# A minibinder for a Bacteroidales polyketide cyclase/dehydrase

The binder covers a largely hydrophobic surface of a polyketide cyclase/dehydrase from Bacteroidales, formed by helices, loops and a few strand residues, with lysines and arginines scattered among them. The binder itself is a helical protein of 92 residues. All structures and binding effects here come from computation, not measurement.

Target sequence: MQKFESEIKQLSAPQVRVYEKFSDLRNLQALRERLNDPLVQEKMQAALSDEQVAEAKKQLETLTFDADNVTIQSPVGQVTLTVVEREEPKLIKFESAGSPVPLNLWIQIMPSGEGSKLKVTIGAEVNMFMRAMVAKPLKKAADGLANMLSAVAID

Starting binder: SIKKIRKMREFLGFLAQLGFILGGFDFEETVREYFGDDDDVDDDEVRRELKEAAESDDFDPEVRRYFKEAAESDDPELRRFLRAPVKALRSQ

Predicted structure:
Amino acid sequence: MQKFESEIKQLSAPQVRVYEKFSDLRNLQALRERLNDPLVQEKMQAALSDEQVAEAKKQLETLTFDADNVTIQSPVGQVTLTVVEREEPKLIKFESAGSPVPLNLWIQIMPSGEGSKLKVTIGAEVNMFMRAMVAKPLKKAADGLANMLSAVAID
Amino acid sequence: SIKKIRKMREFLGFLAQLGFILGGFDFEETVREYFGDDDDVDDDEVRRELKEAAESDDFDPEVRRYFKEAAESDDPELRRFLRAPVKALRSQ
Repeated sequence: MQKFESEIKQLSAPQVRVYEKFSDLRNLQALRERLNDPLVQEKMQAALSDEQVAEAKKQLETLTFDADNVTIQSPVGQVTLTVVEREEPKLIKFESAGSPVPLNLWIQIMPSGEGSKLKVTIGAEVNMFMRAMVAKPLKKAADGLANMLSAVAID
Repeated sequence: SIKKIRKMREFLGFLAQLGFILGGFDFEETVREYFGDDDDVDDDEVRRELKEAAESDDFDPEVRRYFKEAAESDDPELRRFLRAPVKALRSQ
């Protein structure tokens, strides 16, 4: 398994609060509202055609959450991330279903003064040849997830 | 098979686009790489590069098969995707 780690994110919230937010995935439903952010819309329109933006919004609308699962319809079929391990208050581990290769995701939370630190790790079951194709996208995905989760934890 | 690699490209492009939308972070280079149409890329040159790699002892037989299949396919985007591992493996 090849692992791709985010940069570590500093959070003002204590470890236990951060864990509570991310341990029940229903708490993440508000992420769908980020599509309406004017900065996100501006960047999408700069990078994507109007048709691509419309398709991305349509796929995002299929995003569903329950306590243990997040599911989306993708170009390669339905993809699900399922929580398979909770080590309160420091770790939430996921496994993928429907992805082209098996994926794992780790959300790690550590205390840091009165706040906490967050790291996201993506694991992929790929050989060294496929690693060359996936490394840049998966590192950026790990960093992006860490940034997104940091933004959600600020409340 | 080459179908798995094609699905991986599609999935990575989807992840980059999804992360861009949900995260509000700049995946612009990654989105352009996997979704964009790069007019500067000469597909005949890429095809030749993959055919040469498919005959090279630098690569495992399974990997050489992927290069050959991509070079023989009707999918220029797949060929561009496979340039990265050719460059990475030869720079070792």

Each trial modifies the running best. Replaced residues always belong to the binder, and target residues are marked as such.

## Helix 5 and the flanks of the interface

Trial 1. Predicted affinity with threonine in place of Pro85 and glutamate in place of Ala88 stands above that of the starting design. Thr85 keeps the proline's contacts with target Phe129, Ala132 and Met133. Where Ala88 only grazes target Ala132, Glu88 rests against it and forms a salt bridge with target Lys136. Either the charge pair or the removal of a proline from a helix could help. Both replacements carry forward.

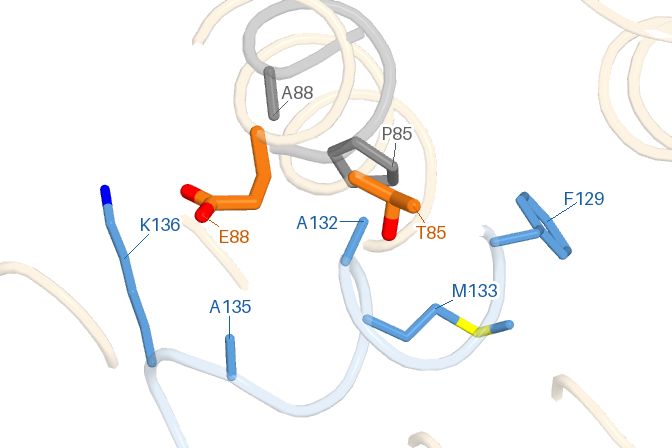
Threonine in place of Pro85 and glutamate in place of Ala88, with old side chains gray, new ones orange, and target residues including Phe129, Ala132 and Lys136 blue. Here and below, any dashes link polar atoms that lie close in one sampled model; some don't hold up in repeat predictions, and the text doesn't count them.

Trial 2. Introducing arginine in place of Gln17 and aspartate in place of Glu33 raises predicted affinity. Gln17 has no stable partner in the running best, whereas the longer arginine lies against target Leu48. Asp33 gives up the glutamate's salt bridge to target Lys136, so that pairing appears dispensable. Both replacements join the running best.

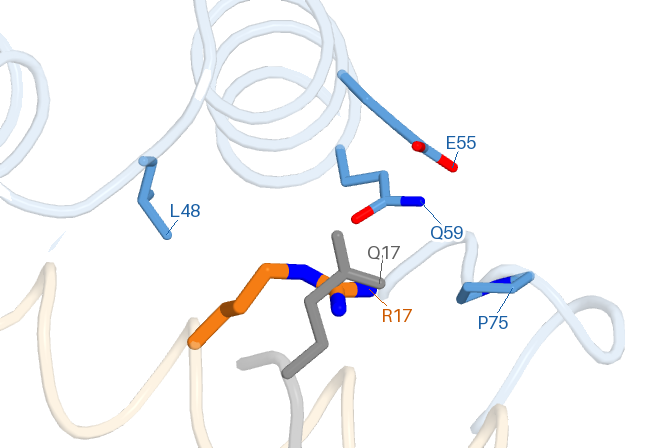
Arginine in place of Gln17, with target Leu48, Glu55, Gln59 and Pro75.

Trial 3. The model says valine in place of Phe20 and leucine in place of Glu88 greatly weaken the interface. Position 20 trades target Lys43 and Ala47 for Leu48, while Leu88 loses the salt bridge and only brushes target Ala132. Binder Phe11, Leu18 and Leu22 also shed contacts, so the cost may be spread widely. Neither replacement stays.

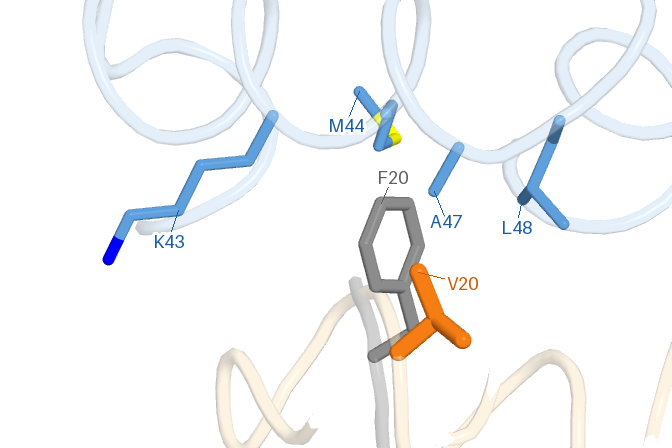
Valine in place of Phe20, with target Lys43, Met44, Ala47 and Leu48.

## Along helix 1

Trial 4. Consider isoleucine in place of Phe11 and alanine in place of Leu12, which together are predicted to worsen binding. The Phe11 ring sits among target Val76, Val79, Ser99, Pro100 and Leu103; Ile11 meets target Pro100, Val101 and Met130 in a different binding pose. Ala12 loses the leucine's hold on target Val134 and Pro137. The smaller side chains probably anchor the helix less well, and the pair is dropped.

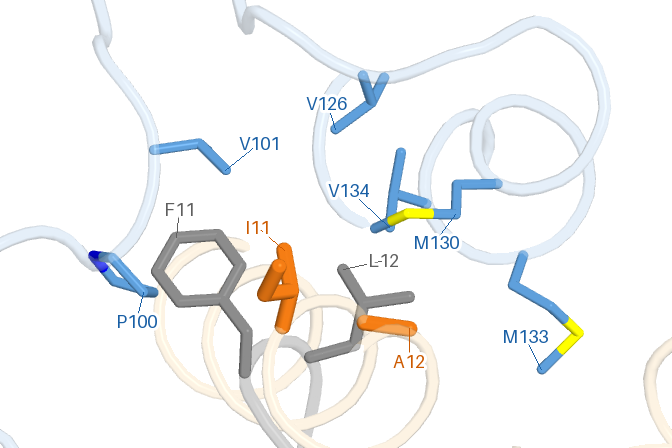
Isoleucine in place of Phe11 and alanine in place of Leu12 near target Pro100, Val101, Met130 and Val134, with the old binder overlaid on the new pose.

Trial 5. Computed affinity with aspartate in place of Phe11 and isoleucine in place of Thr85 falls far below that of the running best. The binder shifts, leaving Asp11 against only target Val101, and Ile85 loses target Ala132. A carboxylate is likely costly in such nonpolar surroundings, where little compensates for lost water. Both are discarded.

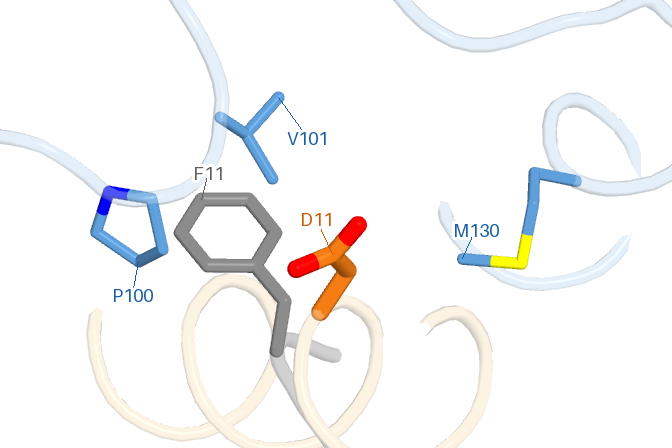
Aspartate in place of Phe11 near target Pro100, Val101 and Met130, with the old binder overlaid on the new pose.

Trial 6. Putting isoleucine in place of Leu12 and tyrosine in place of Phe14 lowers modelled affinity. Ile12 keeps the leucine's partners and adds target Leu138. Tyr14 retains target Gln59, Ser74 and Pro75, but both it and binder Leu18 lose target Ile72. The added hydroxyl may suit that nonpolar spot poorly, though its effect is not isolated. The running best stands.

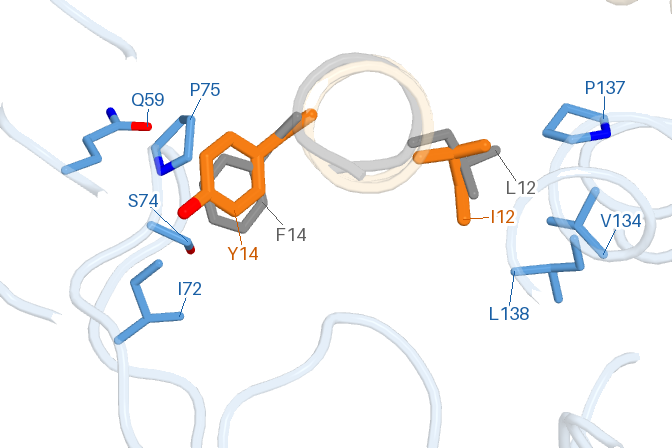
Tyrosine in place of Phe14 and isoleucine in place of Leu12, with target Gln59, Ile72, Val134 and Leu138.

Trial 7. In the model, leucine in place of Lys7, phenylalanine in place of Leu12, methionine in place of Leu18 and isoleucine in place of Leu89 weaken the interface. Positions 7 and 89 keep their partners. Phe12 gains target Val101, Leu103 and Leu138 but leaves Pro137, and Met18 exchanges target Ile72 for Ala56. The new contacts apparently fail to repay the disturbed packing, and the set is dropped.

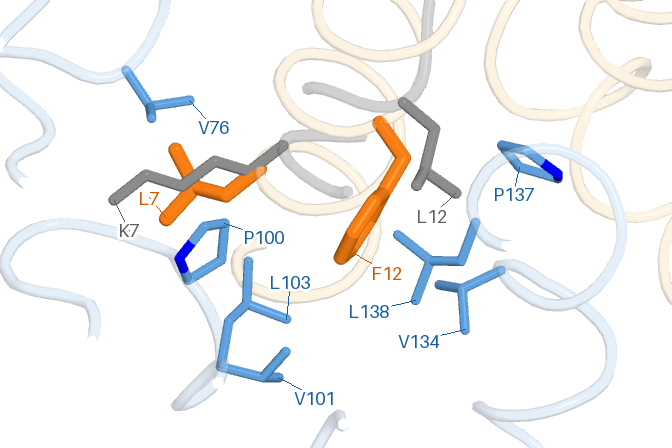
Phenylalanine in place of Leu12 and leucine in place of Lys7, with target Val76, Val101, Leu103 and Val134.

Trial 8. Take lysine in place of Leu22 and tyrosine in place of Glu88, which are expected to worsen binding sharply. Leu22 lies against target Arg34, Leu60 and Met148, with a backbone hydrogen bond to that arginine. Lys22 exchanges all this for a salt bridge to target Glu55 as the binder shifts, and Tyr88 finds no lasting partner. The new charge pair seems a poor trade, and neither replacement stays.

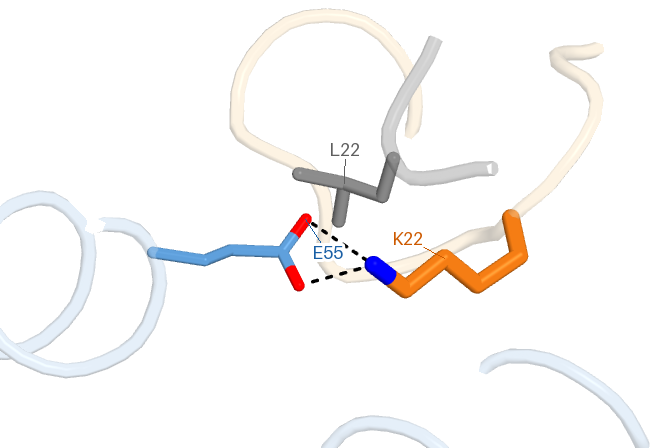
Lysine in place of Leu22 near target Glu55, with the old binder overlaid on the new pose.

Trial 9. With arginine in place of Lys7, leucine in place of Gly19, and glutamine in place of both Phe20 and Phe27, predicted affinity stands above that of the running best. Arg7 still touches target Val76 and adds a hydrogen bond to its backbone. Leu19 reaches target Ala141 and Leu145, where glycine offers no side chain. These gains plausibly outweigh the lost ring contacts, those of Phe20 with target Lys43 and Ala47 and of Phe27 with target Lys140 and Ala141. All four carry forward.

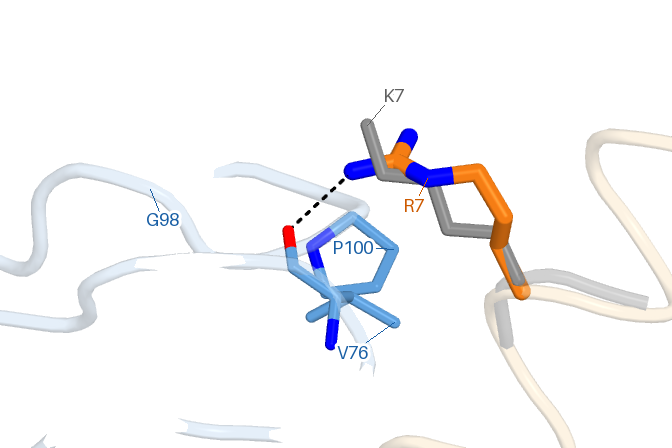
Arginine in place of Lys7, with target Val76, Gly98 and Pro100.

## Around target Phe129 and Pro137

Trial 10. Introducing arginine in place of Glu10 and threonine in place of Val63 keeps predicted affinity about the same. Position 10 only skims target Pro75 and Val76 with either charge. In helix 4, threonine resembles valine in shape and preserves the contact with target Phe129. The running best is unchanged.

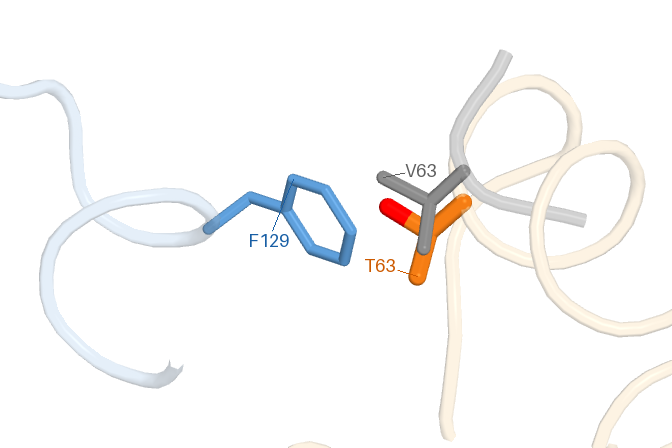
Threonine in place of Val63, with target Phe129.

Trial 11. The model says aspartate in place of Tyr34 and threonine in place of Val63 weaken the interface. From helix 2, Tyr34 covers target Pro137, Lys140 and Ala141, while the short aspartate holds none of them. Thr63 again keeps its contact and appears tolerated in trial 10, so the missing ring is the likelier cause. The pair is dropped.

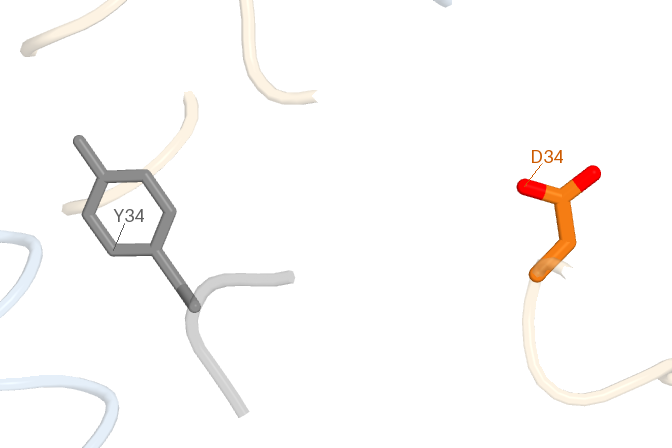
Aspartate in place of Tyr34, with the old binder overlaid on the new pose and no target residue near enough to draw.

Trial 12. Consider isoleucine in place of Tyr34 and leucine in place of each of Phe11, Tyr66 and Phe81, which are predicted to make binding much worse. Leu66 and Leu81 still meet target Phe129 and Met133 respectively, but Ile34 retains only target Pro137. The pose shifts, Leu11 loses target Val76, Val79 and Ser99, and binder Arg7 loses its hydrogen bond. Hydrophobicity alone seems unable to stand in for this set of rings, and none of the replacements stays.

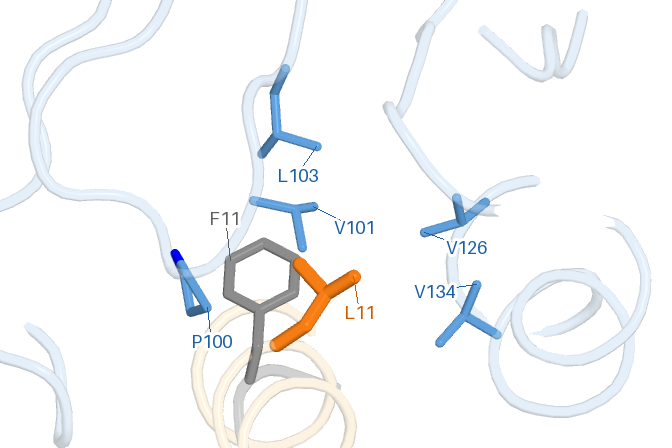
Leucine in place of Phe11 near target Pro100, Val101, Leu103 and Val134, with the old binder overlaid on the new pose.

Trial 13. Modelled affinity with methionine in place of Leu82 and phenylalanine in place of Thr85 lies far below that of the running best. Met82 firms up a glancing contact with target Met133, and Phe85 keeps the threonine's partners, so the local contacts do not explain the drop. Crowding is possible, since binder Arg7 loses its hydrogen bond and binder Leu12 and Phe67 lose packing. Both replacements are discarded.

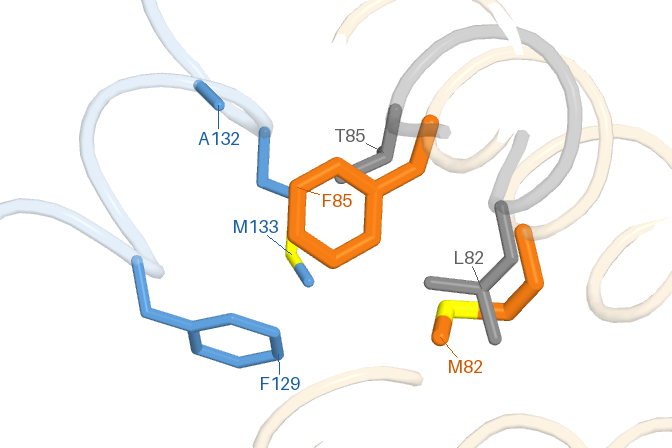
Phenylalanine in place of Thr85 and methionine in place of Leu82, with target Phe129, Ala132 and Met133.

## Helix 1 and the adjoining loop

Trial 14. Putting tyrosine in place of Arg7 and glycine in place of Leu22 lowers computed affinity. Tyr7 touches target Val76 without the hydrogen bond. Gly22 makes a backbone hydrogen bond to target Asn147 instead of Arg34 and leaves target Leu31, Leu60 and Met148 without the leucine's packing. Either loss could matter, and the running best stands.

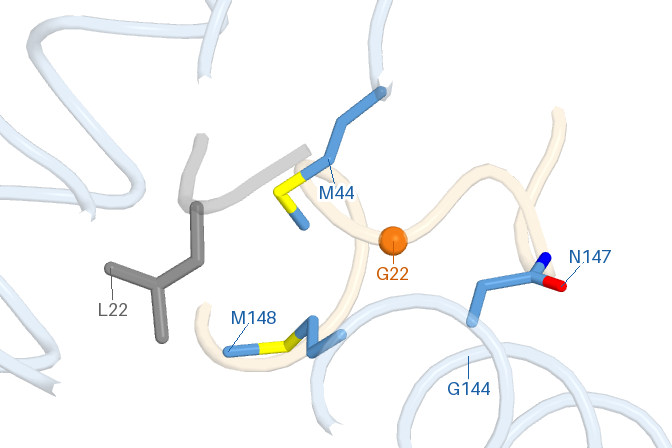
Glycine in place of Leu22 near target Met44, Gly144, Asn147 and Met148, with the old binder overlaid on the new pose.

Trial 15. According to the model, tryptophan in place of Met8 and proline in place of Phe14 weaken the interface. Trp8 keeps target Pro100, Val101 and Val134 and adds Met133. Pro14 retains only target Pro75 of the ring's partners and, lacking a backbone amide hydrogen, may also distort helix 1. Neither is kept.

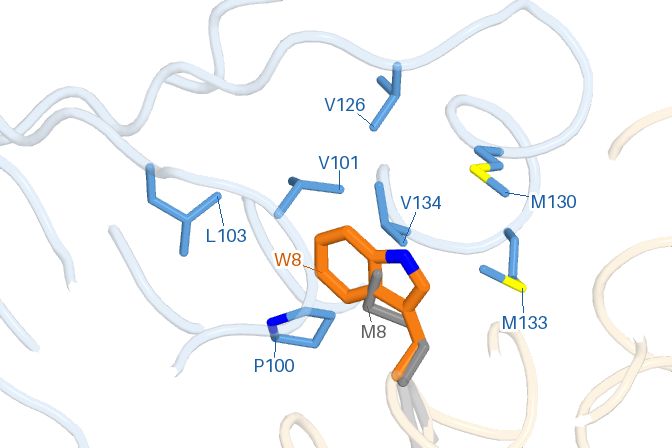
Tryptophan in place of Met8, with target Pro100, Val101, Met133 and Val134.

Trial 16. Take phenylalanine in place of Arg7, isoleucine in place of Phe14, glutamate in place of Phe25 and alanine in place of Glu88, which are expected to worsen binding greatly. Phe7 leaves target Val76 for the patch around Pro100, and Ile14 keeps only target Ile72. Glu25 gives up target Val40, Lys43 and Met44, and Ala88 lets go of target Ala132. With losses so scattered, no single cause stands out. The set is dropped.

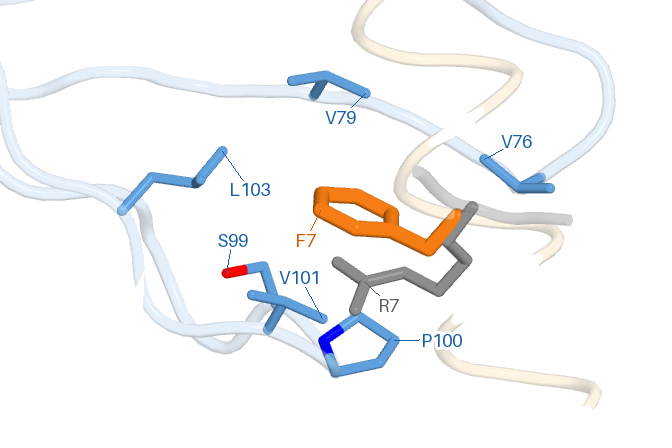
Phenylalanine in place of Arg7 near target Val76, Ser99, Pro100 and Leu103, with the old binder overlaid on the new pose.

Trial 17. With tyrosine in place of each of Leu19, Asp26 and Gln27, and aspartate in place of Gly36, predicted affinity stands below that of the running best. Tyr19 keeps target Ala141 but trades Leu145 for Lys140 and Gly144. Both loop tyrosines settle against target Asn147, while Asp36 has no stable partner. Binder Leu15 and Leu18 lose contacts, suggesting that helix 1 sits less snugly. None carries forward.

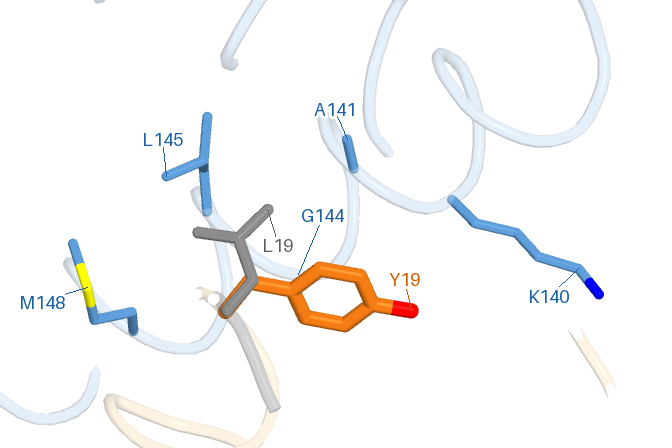
Tyrosine in place of Leu19, with target Lys140, Ala141, Gly144 and Leu145.

Trial 18. Introducing tryptophan in place of Met8, phenylalanine in place of Leu22, arginine in place of Gly23 and leucine in place of Thr85 sharply lowers predicted affinity. Trp8, Phe22 and Leu85 retain their packing partners, but the backbone hydrogen bond to target Arg34 disappears. Arg23 brings a positive charge close to target Lys43, and binder Phe25 loses its packing against that lysine and target Val40. Repulsion and added bulk may both contribute, and the set is discarded.

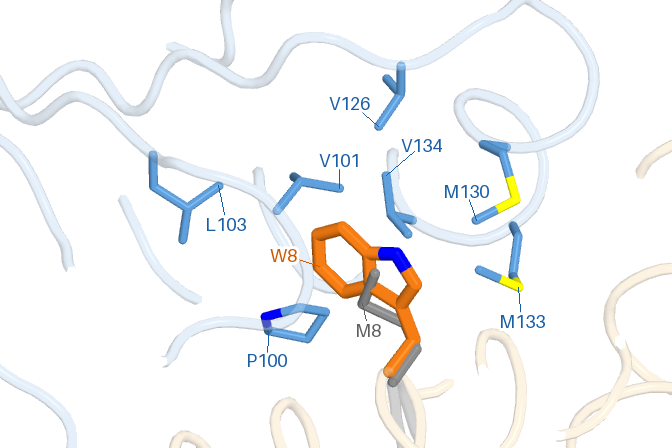
Tryptophan in place of Met8, with target Pro100, Val101, Met130, Met133 and Val134.

## The whole interface

The best design overall comes from trial 9 and carries Arg7, Arg17, Leu19, Gln20, Gln27, Asp33, Thr85 and Glu88. Its predicted binding is far better than that of the start, and its interface is modelled with confidence.

Final binder: SIKKIRRMREFLGFLARLLQILGGFDQEETVRDYFGDDDDVDDDEVRRELKEAAESDDFDPEVRRYFKEAAESDDPELRRFLRATVKELRSQ

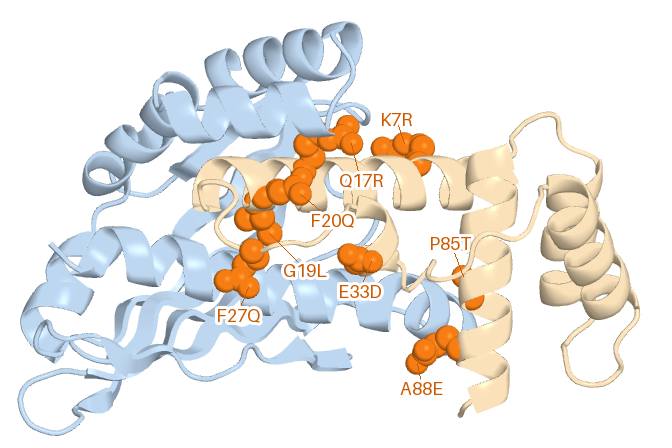
The final complex, with the target pale blue, the binder pale orange and side chains that differ from the start as orange spheres.

Because every trial combines replacements, preferences at single positions are inferences. The predictions favor a hydrophobic face along binder helix 1: phenylalanine at 11 among target Val76, Val79 and Leu103, phenylalanine at 14 by target Ile72, and leucines at 12, 18, 19 and 22, supported by Met8 and Ile21. Arginine suits position 7, where it bonds to the target backbone, and position 17, where it reaches target Leu48.

Beyond that helix, they favor rings at binder positions 25 and 34, a largely nonpolar cradle from helices 4 and 5 around target Phe129 and Met133, a compact threonine at 85, and glutamate at 88, although its salt bridge is absent from the final model. They disfavor designs that remove the rings at 11, 14 or 34, put charge at 11, 22 or 25, strip the side chain from 22, enlarge 85, or place a positive charge at 23 beside target Lys43.